Designing a minibinder for ribonuclease P protein component 2

The target was protein component 2 of Aeropyrum ribonuclease P, the enzyme that trims transfer RNA precursors.

Target sequence: MRLRRLAGRRPRRRYVAFEVLSLDGPPPGKGEFEEALRGVYLKAFGAESLALARPRIVYYEEESGRGVVAVVRDYRYHILAALGLVRMAGGRRVLVVPLRTSGTVKGALRAFRSPGAPGRGGV

The site spanned strands, neighbouring helices and loops, and was rich in arginine. The binder was a helical protein of 77 residues.

Starting binder: DKELDKRIEQTAKEVAKIGFELSSEELEKLLVKAYEKAKSEGYSDEDLLFLKVSLVAEADNENKDFSREVSSIVDKL

This is the structural model for those sequences.
Amino acid sequence: MRLRRLAGRRPRRRYVAFEVLSLDGPPPGKGEFEEALRGVYLKAFGAESLALARPRIVYYEEESGRGVVAVVRDYRYHILAALGLVRMAGGRRVLVVPLRTSGTVKGALRAFRSPGAPGRGGV
Amino acid sequence: DKELDKRIEQTAKEVAKIGFELSSEELEKLLVKAYEKAKSEGYSDEDLLFLKVSLVAEADNENKDFSREVSSIVDKL
């Protein structure tokens, strides 16, 4: 049986879509990226901020490096900064490009649609 | 489509709530069943992805270890 989260108000969340561009081969694995992001956040903002912000990768496609991180609303700018501070993940040099911030999962996932593609999957 | 979005969000919330009380084996069966039902109802690939990511997000609202477990299951779908 899993430990239950304490009852109470759930903080409002934001979802940041991003892409991990690897400079040294394929993108890092999900766990490798999570560790790098957590480490950078911790170094920049400290353990209390990390505990309150509760960043979570809710989507990550290892083949493309595309992902979505959920974060407590009040820490959305902290996570945006942390994403930009990641330089290494899984022993690879990376550049992380934030694509979209949204109050909804669906809004964040729209960052991964092909805008303007002629006549194939668009309007 | 707004009605479908609301149904997907509600489904993810309900499934995560029920799944939190289940064993890992029962949880996997629940998540597979929910996904296959959506697929059989003709959900687009975009809406199926929306369902999967929403399940992980709702699981995180319950518990971070639960969210990791749900994520590992939905990544196989």
């Amino acid at each position: 049986m899993r430990l239950r989260r304490l009852a109470g108000r759930r903080p409002r969340r934001r979802y940041v879509a991003f892409e991990v561009l690897s400079l040294d081969g394929p993108p890092p694995g999900k766990g490798e990226f999570e560790e790098a992001l957590r480490g950078v956040y911790l170094k920049a903002f400290g353990a209390e901020s990390l505990a309150l912000a509760r960043p979570r990768i809710v989507y990550y496609e290892e083949e493309s490096g595309r992902g979505v991180v959920a974060v407590v609303r009040d820490y959305r700018y902290h996570i945006l900064a942390a994403l930009g501070l990641v330089r290494m993940a899984g022993g690879r040099r990376v550049l992380v490009v934030p694509l979209r911030t949204s109050g909804t999962v669906k809004g964040a996932l729209r960052a991964f649609r092909s805008p303007g593609a002629p006549g194939r999957g668009g309007v | 489509d707004k009605e479908l979005d609301k149904r997907i969000e509600q489904t993810a919330k309900e499934v995560a709530k029920i799944g939190f009380e289940l064993s890992s084996e029962e949880l996997e069966k629940l998540l597979v069943k929910a996904y296959e039902k959506a697929k059989s109802e003709g959900y687009s690939d975009e809406d199926l992805l929306f369902l999967k990511v929403s399940l992980v997000a709702e699981a995180d609202n319950e518990n971070k270890d639960f969210s990791r477990e749900v994520s590992s299951i939905v990544d196989k779908l």

Every structure and effect described here came from computer prediction, and none was measured. Each step altered the template, meaning the best design up to that point. Residues belong to the binder unless labelled as the target's.

1. V53I+E62V changed two residues in helix 3. V53 rested against target V58, Y59, V105 and L109, while E62 formed a salt bridge with target R10 and a backbone hydrogen bond with target R5. Predicted binding was greatly reduced, and no reliable complex emerged. Crowding by isoleucine or loss of the charge pair could have been responsible.

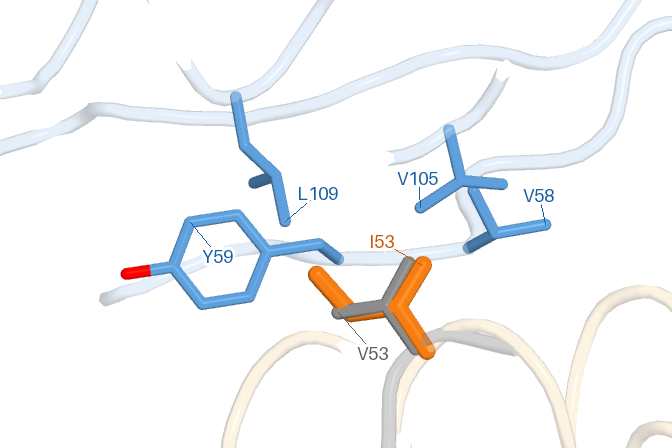
V53I beside target V58, Y59, V105 and L109, with the old side chain gray, the new one orange and target residues blue. Only one of the repeated predictions is pictured each time, with dashes for its possible hydrogen bonds; the text counts only contacts that most of the models share.

2. In F20E+V56T+E62Y, F20 had lain against target R2, L3 and R4, V56 against target V58, and E62 beside target R5 and R10. Modelled binding dropped. The binder shifted, E20 found no lasting partner, and L49 left target L109. T56 still touched target V58, and Y62 hydrogen-bonded through its backbone to target R10. Lost nonpolar packing was a plausible cause.

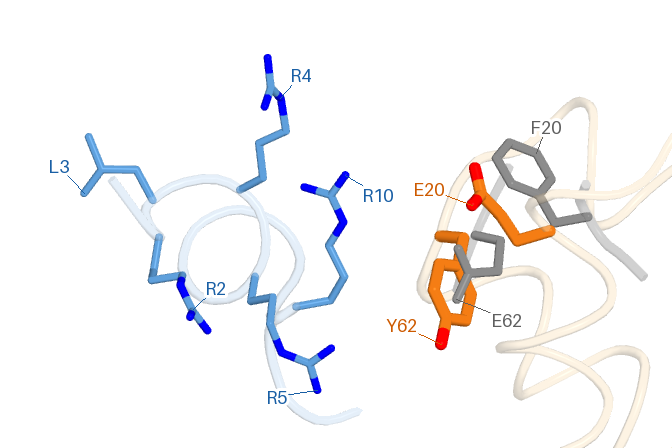
E62Y and F20E with target R2, L3, R4, R5 and R10.

3. S23N+V53I replaced a loop serine that grazed target R2 and the valine facing the target's hydrophobic patch. The variant was predicted to bind far less tightly than the template, with no dependable placement. The shared change with step 1 suggested little room for isoleucine at 53, though it was never tested alone.

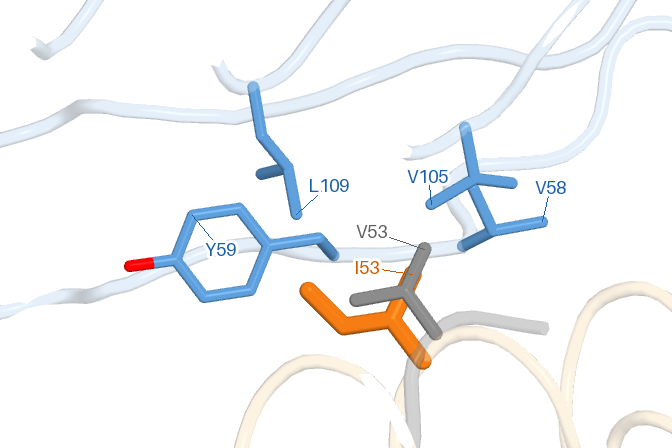
V53I among target V58, Y59, V105 and L109.

4. L22Y+S24E+A57Y altered L22, whose backbone hydrogen-bonded to target R2, S24, which brushed the same arginine, and A57, which lay lightly against target R13, Y15, V58 and V105. The complex was expected to form much less readily, and its arrangement was uncertain. Tyrosine may have overfilled the space at 57.

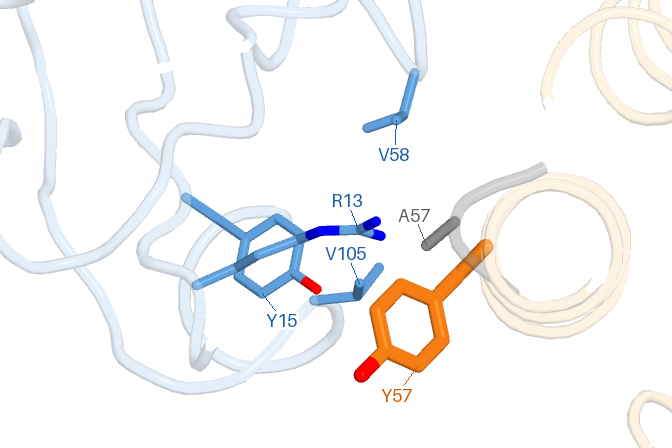
A57Y with target R13, Y15, V58 and V105.

5. V56F enlarged the helix 3 valine that touched target V58. Against the template, it lost heavily on predicted affinity, leaving no credible pose. Because this change came alone, the loss belonged to position 56, where a ring was probably too bulky to sit against the target's strand.

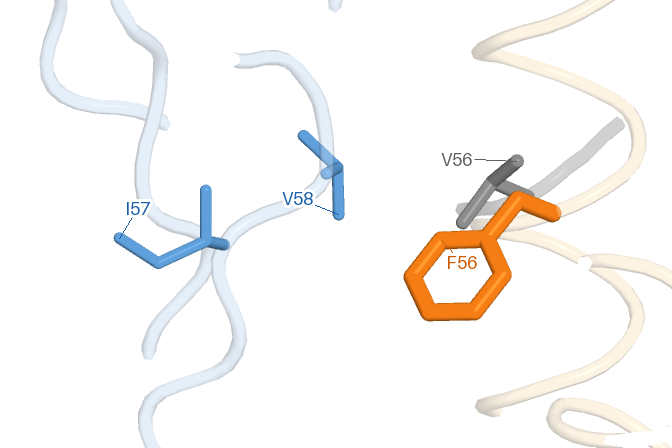
V56F beside target I57 and V58.

6. L27Y replaced a helix 2 leucine that only skimmed target R2. Computed binding was reduced. Y27 made no consistent target contact, D47 lost its salt bridge to target K106, and R68 approached the like-charged target R56. These distant effects hinted at an indirect disturbance of the binder's helices.

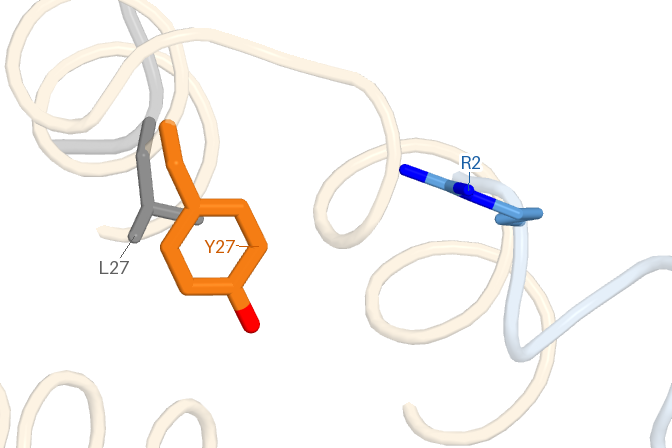
L27Y near target R2.

7. G19P+E58Q+K64F changed G19, marginally in touch with target R2, E58, which had no regular partner, and K64, which lay against target R56 despite their shared positive charge. Predicted binding fell steeply, and the binder could not be placed reliably. Proline may have distorted helix 1, but the changes were inseparable.

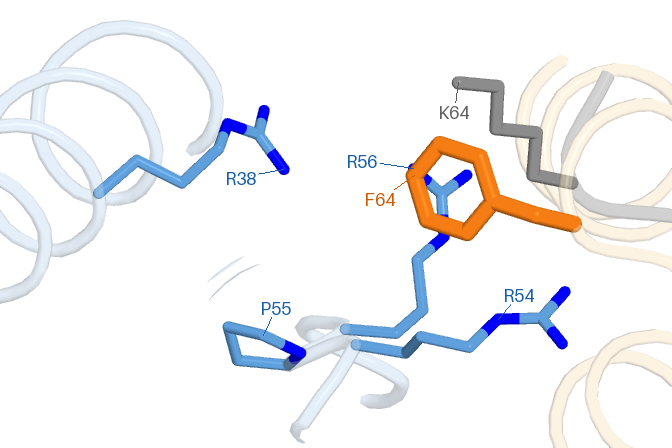
K64F with target R38, R54, P55 and R56.

8. F50R+N61D+E62Y involved F50, packed against target V105 and K106, N61, touching target R10 and hydrogen-bonded to target R5 and R13, and E62, paired with target R10. The variant was modelled to bind far less tightly, without a trustworthy pose. Arginine beside target K106 may have introduced repulsion.

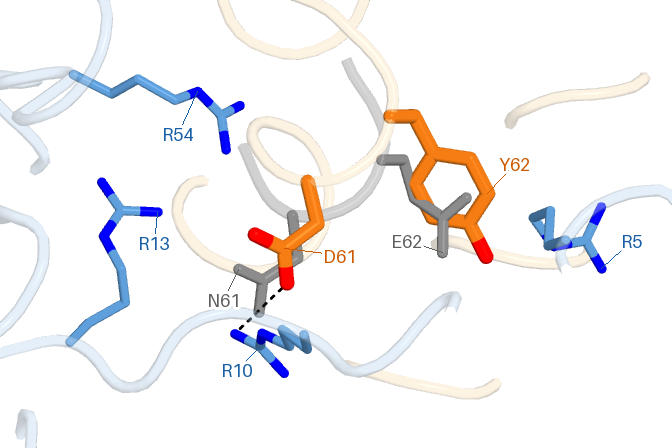
N61D and E62Y with target R5, R10, R13 and R54.

9. L22D+E46W+N61Y replaced L22, backbone-bonded to target R2, E46, salt-bridged to target R113, and N61, beside target R5, R10 and R13. The complex was predicted to form less readily. In a shifted pose, D22 lost contact, W46 lay against target L109, R110, R113 and R120, and Y61 against target R10, P11 and R54. E58 gained a salt bridge, but those of E46, D47 and E62 disappeared. The added aromatic packing apparently did not compensate.

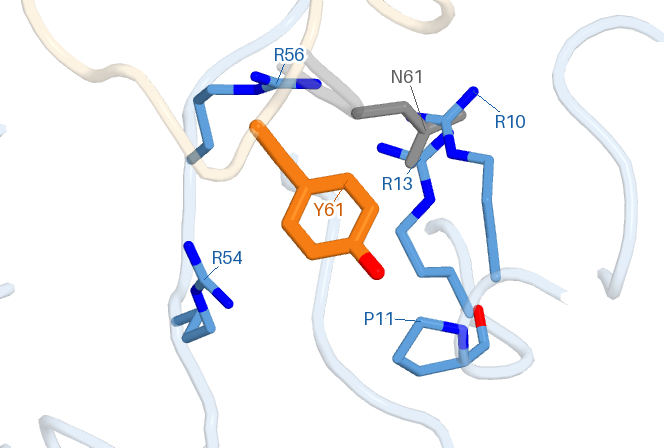
N61Y with target R10, P11, R13, R54 and R56, the old binder overlaid on the new pose.

10. F50Q+S54L+N63W changed F50, against target V105 and K106, S54, just reaching target V105, and N63, hydrogen-bonded to the backbone of target L3. The variant lost on computed affinity. Q50 held only target K106, L54 took up target V105, W63 made glancing contacts, and D47 lost its salt bridge. Losing the ring at 50 or the hydrogen bond at 63 may have outweighed the leucine's packing.

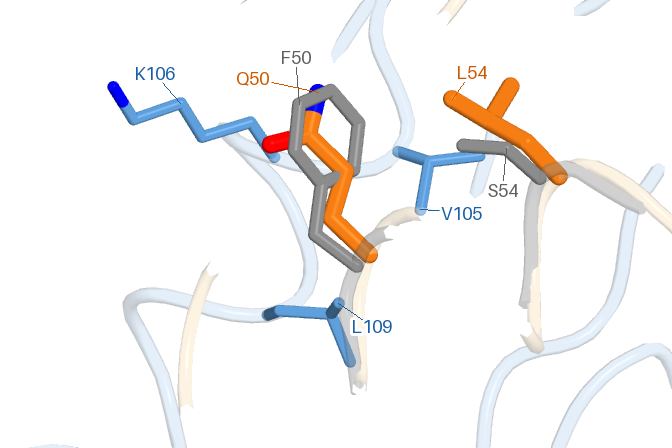
F50Q and S54L with target V105, K106 and L109.

11. N61E put an acid in place of the asparagine beside target R5, R10 and R13. Predicted binding improved. E61 kept the backbone bond to target R5, and both packed and formed salt bridges with target R10 and R13. Glutamate's charge and reach probably suited this arginine cluster. The variant became the template.

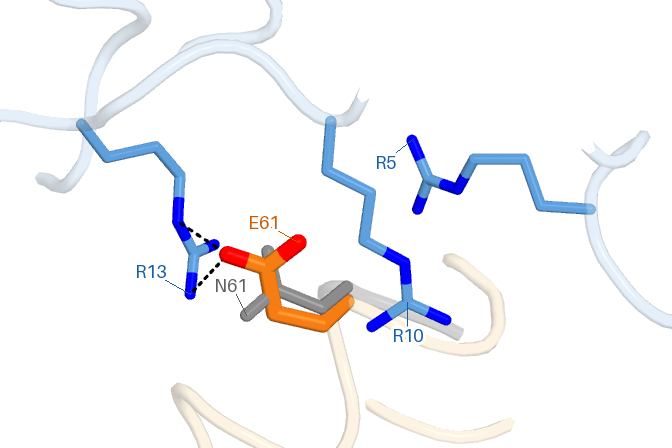
N61E with target R5, R10 and R13.

12. E62Y+K64E changed E62, now salt-bridged to target R4 and R10, and K64, still against target R56. Modelled binding rose. Y62 lay on target R4 and kept the backbone bond to target R5, while E64 formed a salt bridge with target R56. Turning repulsion into attraction was the likeliest explanation, although neither change was isolated. Both were carried forward.

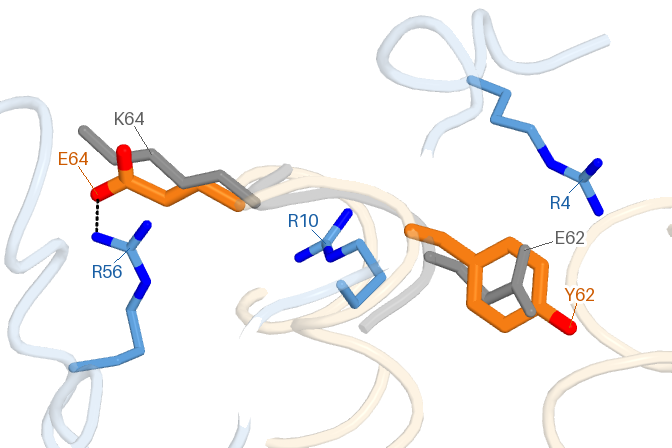
E62Y and K64E with target R4, R10 and R56.

13. F20Y+R68K+S71Q altered F20, against target R2 and R4, R68, salt-bridged to target E34, and S71, hydrogen-bonded to target K30. The variant was expected to bind less tightly than the template. Y20 kept its packing and Q71 added bonds to the backbone of target I57 and V58, but K68 lost its partner. That loss, with vanished backbone bonds to target R2 and R13, may have explained the decline.

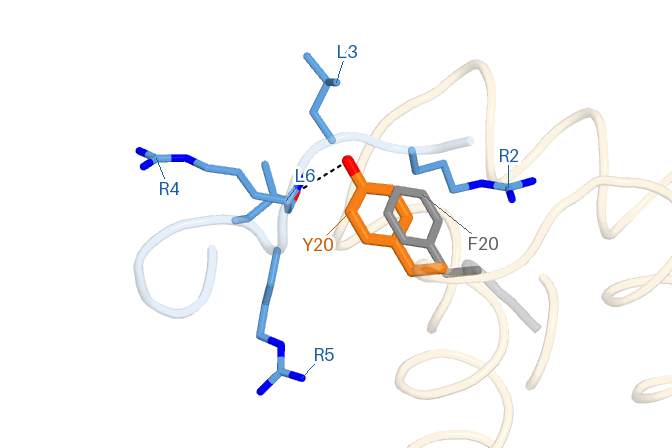
F20Y with target R2, L3, R4, R5 and L6.

14. N63T+E64D replaced N63, bonded to the backbone of target L3, and E64, paired with target R56. The complex was computed to form less readily. D64 bridged to target R54 and R56, but T63 only grazed target R10, Y62 let go of target R4 and R5, and E46 lost target R113. Since the charge pairing at 64 survived, the trouble may have lain in the neighbouring loop.

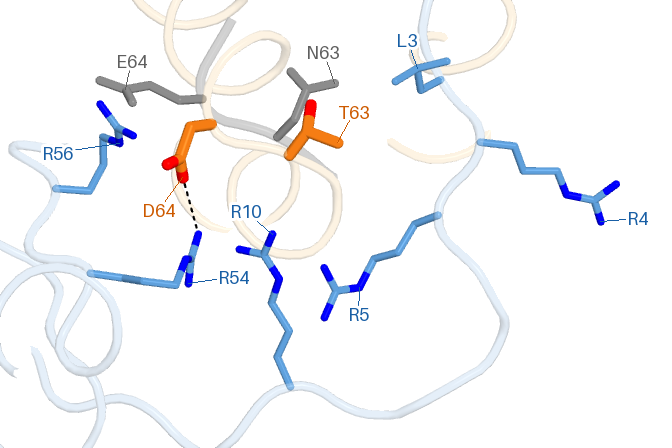
E64D and N63T with target L3, R4, R5, R10, R54 and R56.

15. V53E+R68K changed the valine against target V58, Y59, V105 and L109, and the arginine paired with target E34. The variant lost badly on predicted affinity, and no convincing complex remained. R68K had appeared in the milder loss of step 13, so suspicion fell on burying a charge in the hydrophobic patch.

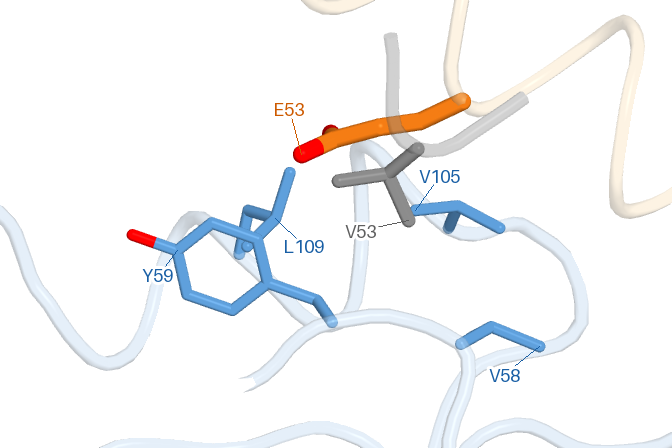
V53E with target V58, Y59, V105 and L109.

16. V56A+E64P replaced V56, on target V58, and E64, paired with target R56. Modelled binding was sharply reduced. Both new residues touched the same partners, but the salt bridge at 64 was gone, as were bonds from D60, E61 and S71 to target R54, R5 and K30, respectively. Proline may have strained helix 4, and alanine offered less packing surface.

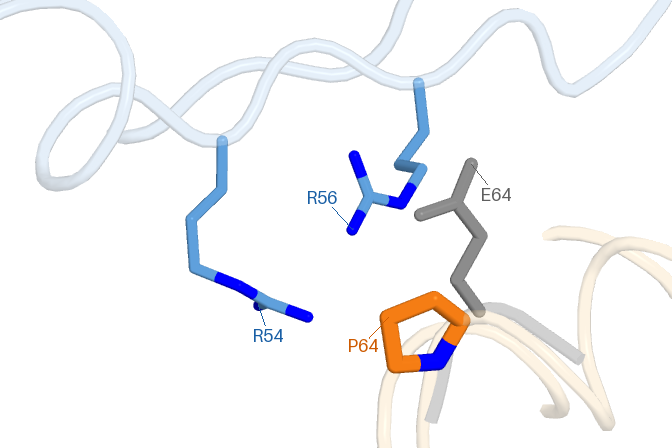
E64P with target R54 and R56.

17. L30E+F50H+S67M changed L30, which had no stable target contact, F50, against target V105 and K106, and S67, at the fringe of target R56. Predicted binding rose. E30 remained unengaged, H50 preserved the ring's contacts, and M67 packed along target R56, although E61 lost its bridge to target R10 and Y62 its bond to target R5. Methionine's longer reach may have helped, but no change could be credited alone. All three entered the template.

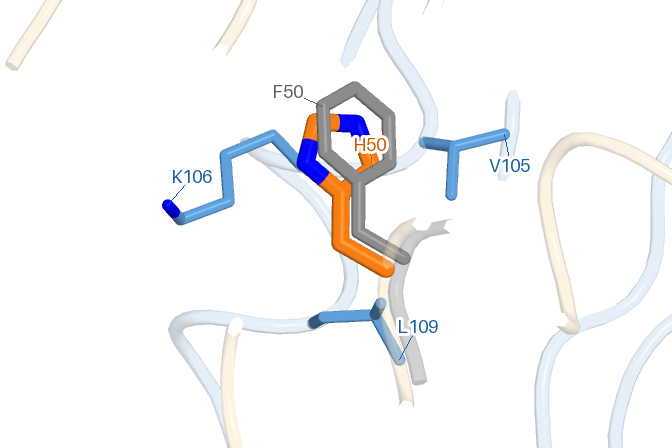
F50H with target V105, K106 and L109.

18. E41W+E64Q replaced E41, which had no persistent target partner, and E64, salt-bridged to target R56. The variant was predicted to bind less tightly. W41 stayed out of contact, and Q64 kept the packing without the salt bridge, suggesting that the negative charge mattered.

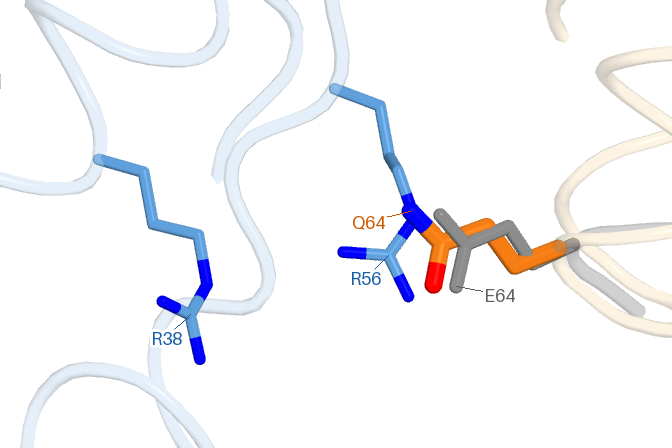
E64Q with target R38 and R56.

The best design came from step 17 and carried L30E+F50H+N61E+E62Y+K64E+S67M. Its interface was confidently modelled, and its predicted binding far exceeded that of the start.

Final binder: DKELDKRIEQTAKEVAKIGFELSSEELEKELVKAYEKAKSEGYSDEDLLHLKVSLVAEADEYNEDFMREVSSIVDKL

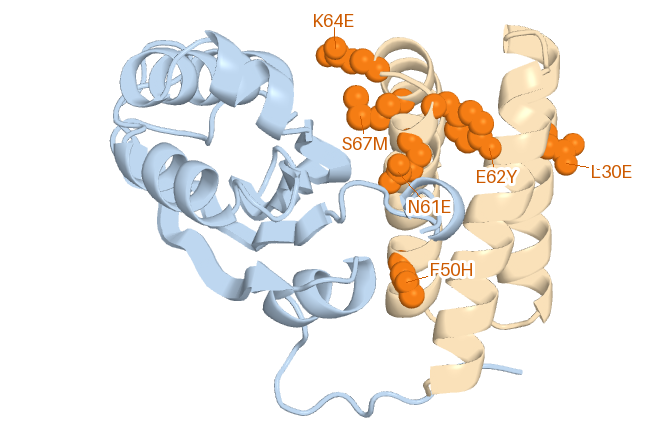
The final complex, target pale blue and binder pale orange, with side chains that differ from the start as orange spheres.

The predictions favored a compact nonpolar centre on helix 3: L49, V53 and V56 against target V58, Y59, V105 and L109, a small residue at 57, and a phenylalanine or histidine ring at 50 against target V105 and K106. Around it they favored acids facing the target's positive charges: D60 and E61 at target R13, D60 and E64 at target R56, D5 and D47 at target K106, and E46 at target R113. Glutamate at 61 was the one gain shown in isolation. On helix 4, the best design also used methionine at 67 against target R56, arginine at 68 for target E34, and a hydrogen-bonding serine at 71 for target K30.

The predictions disfavored a bulky ring at 56 and tyrosine at 27. With less certainty, because other changes came along, they argued against bulk at 53 or 57, charge at 53, proline in the helices, replacing N63, and giving up the acid at 64.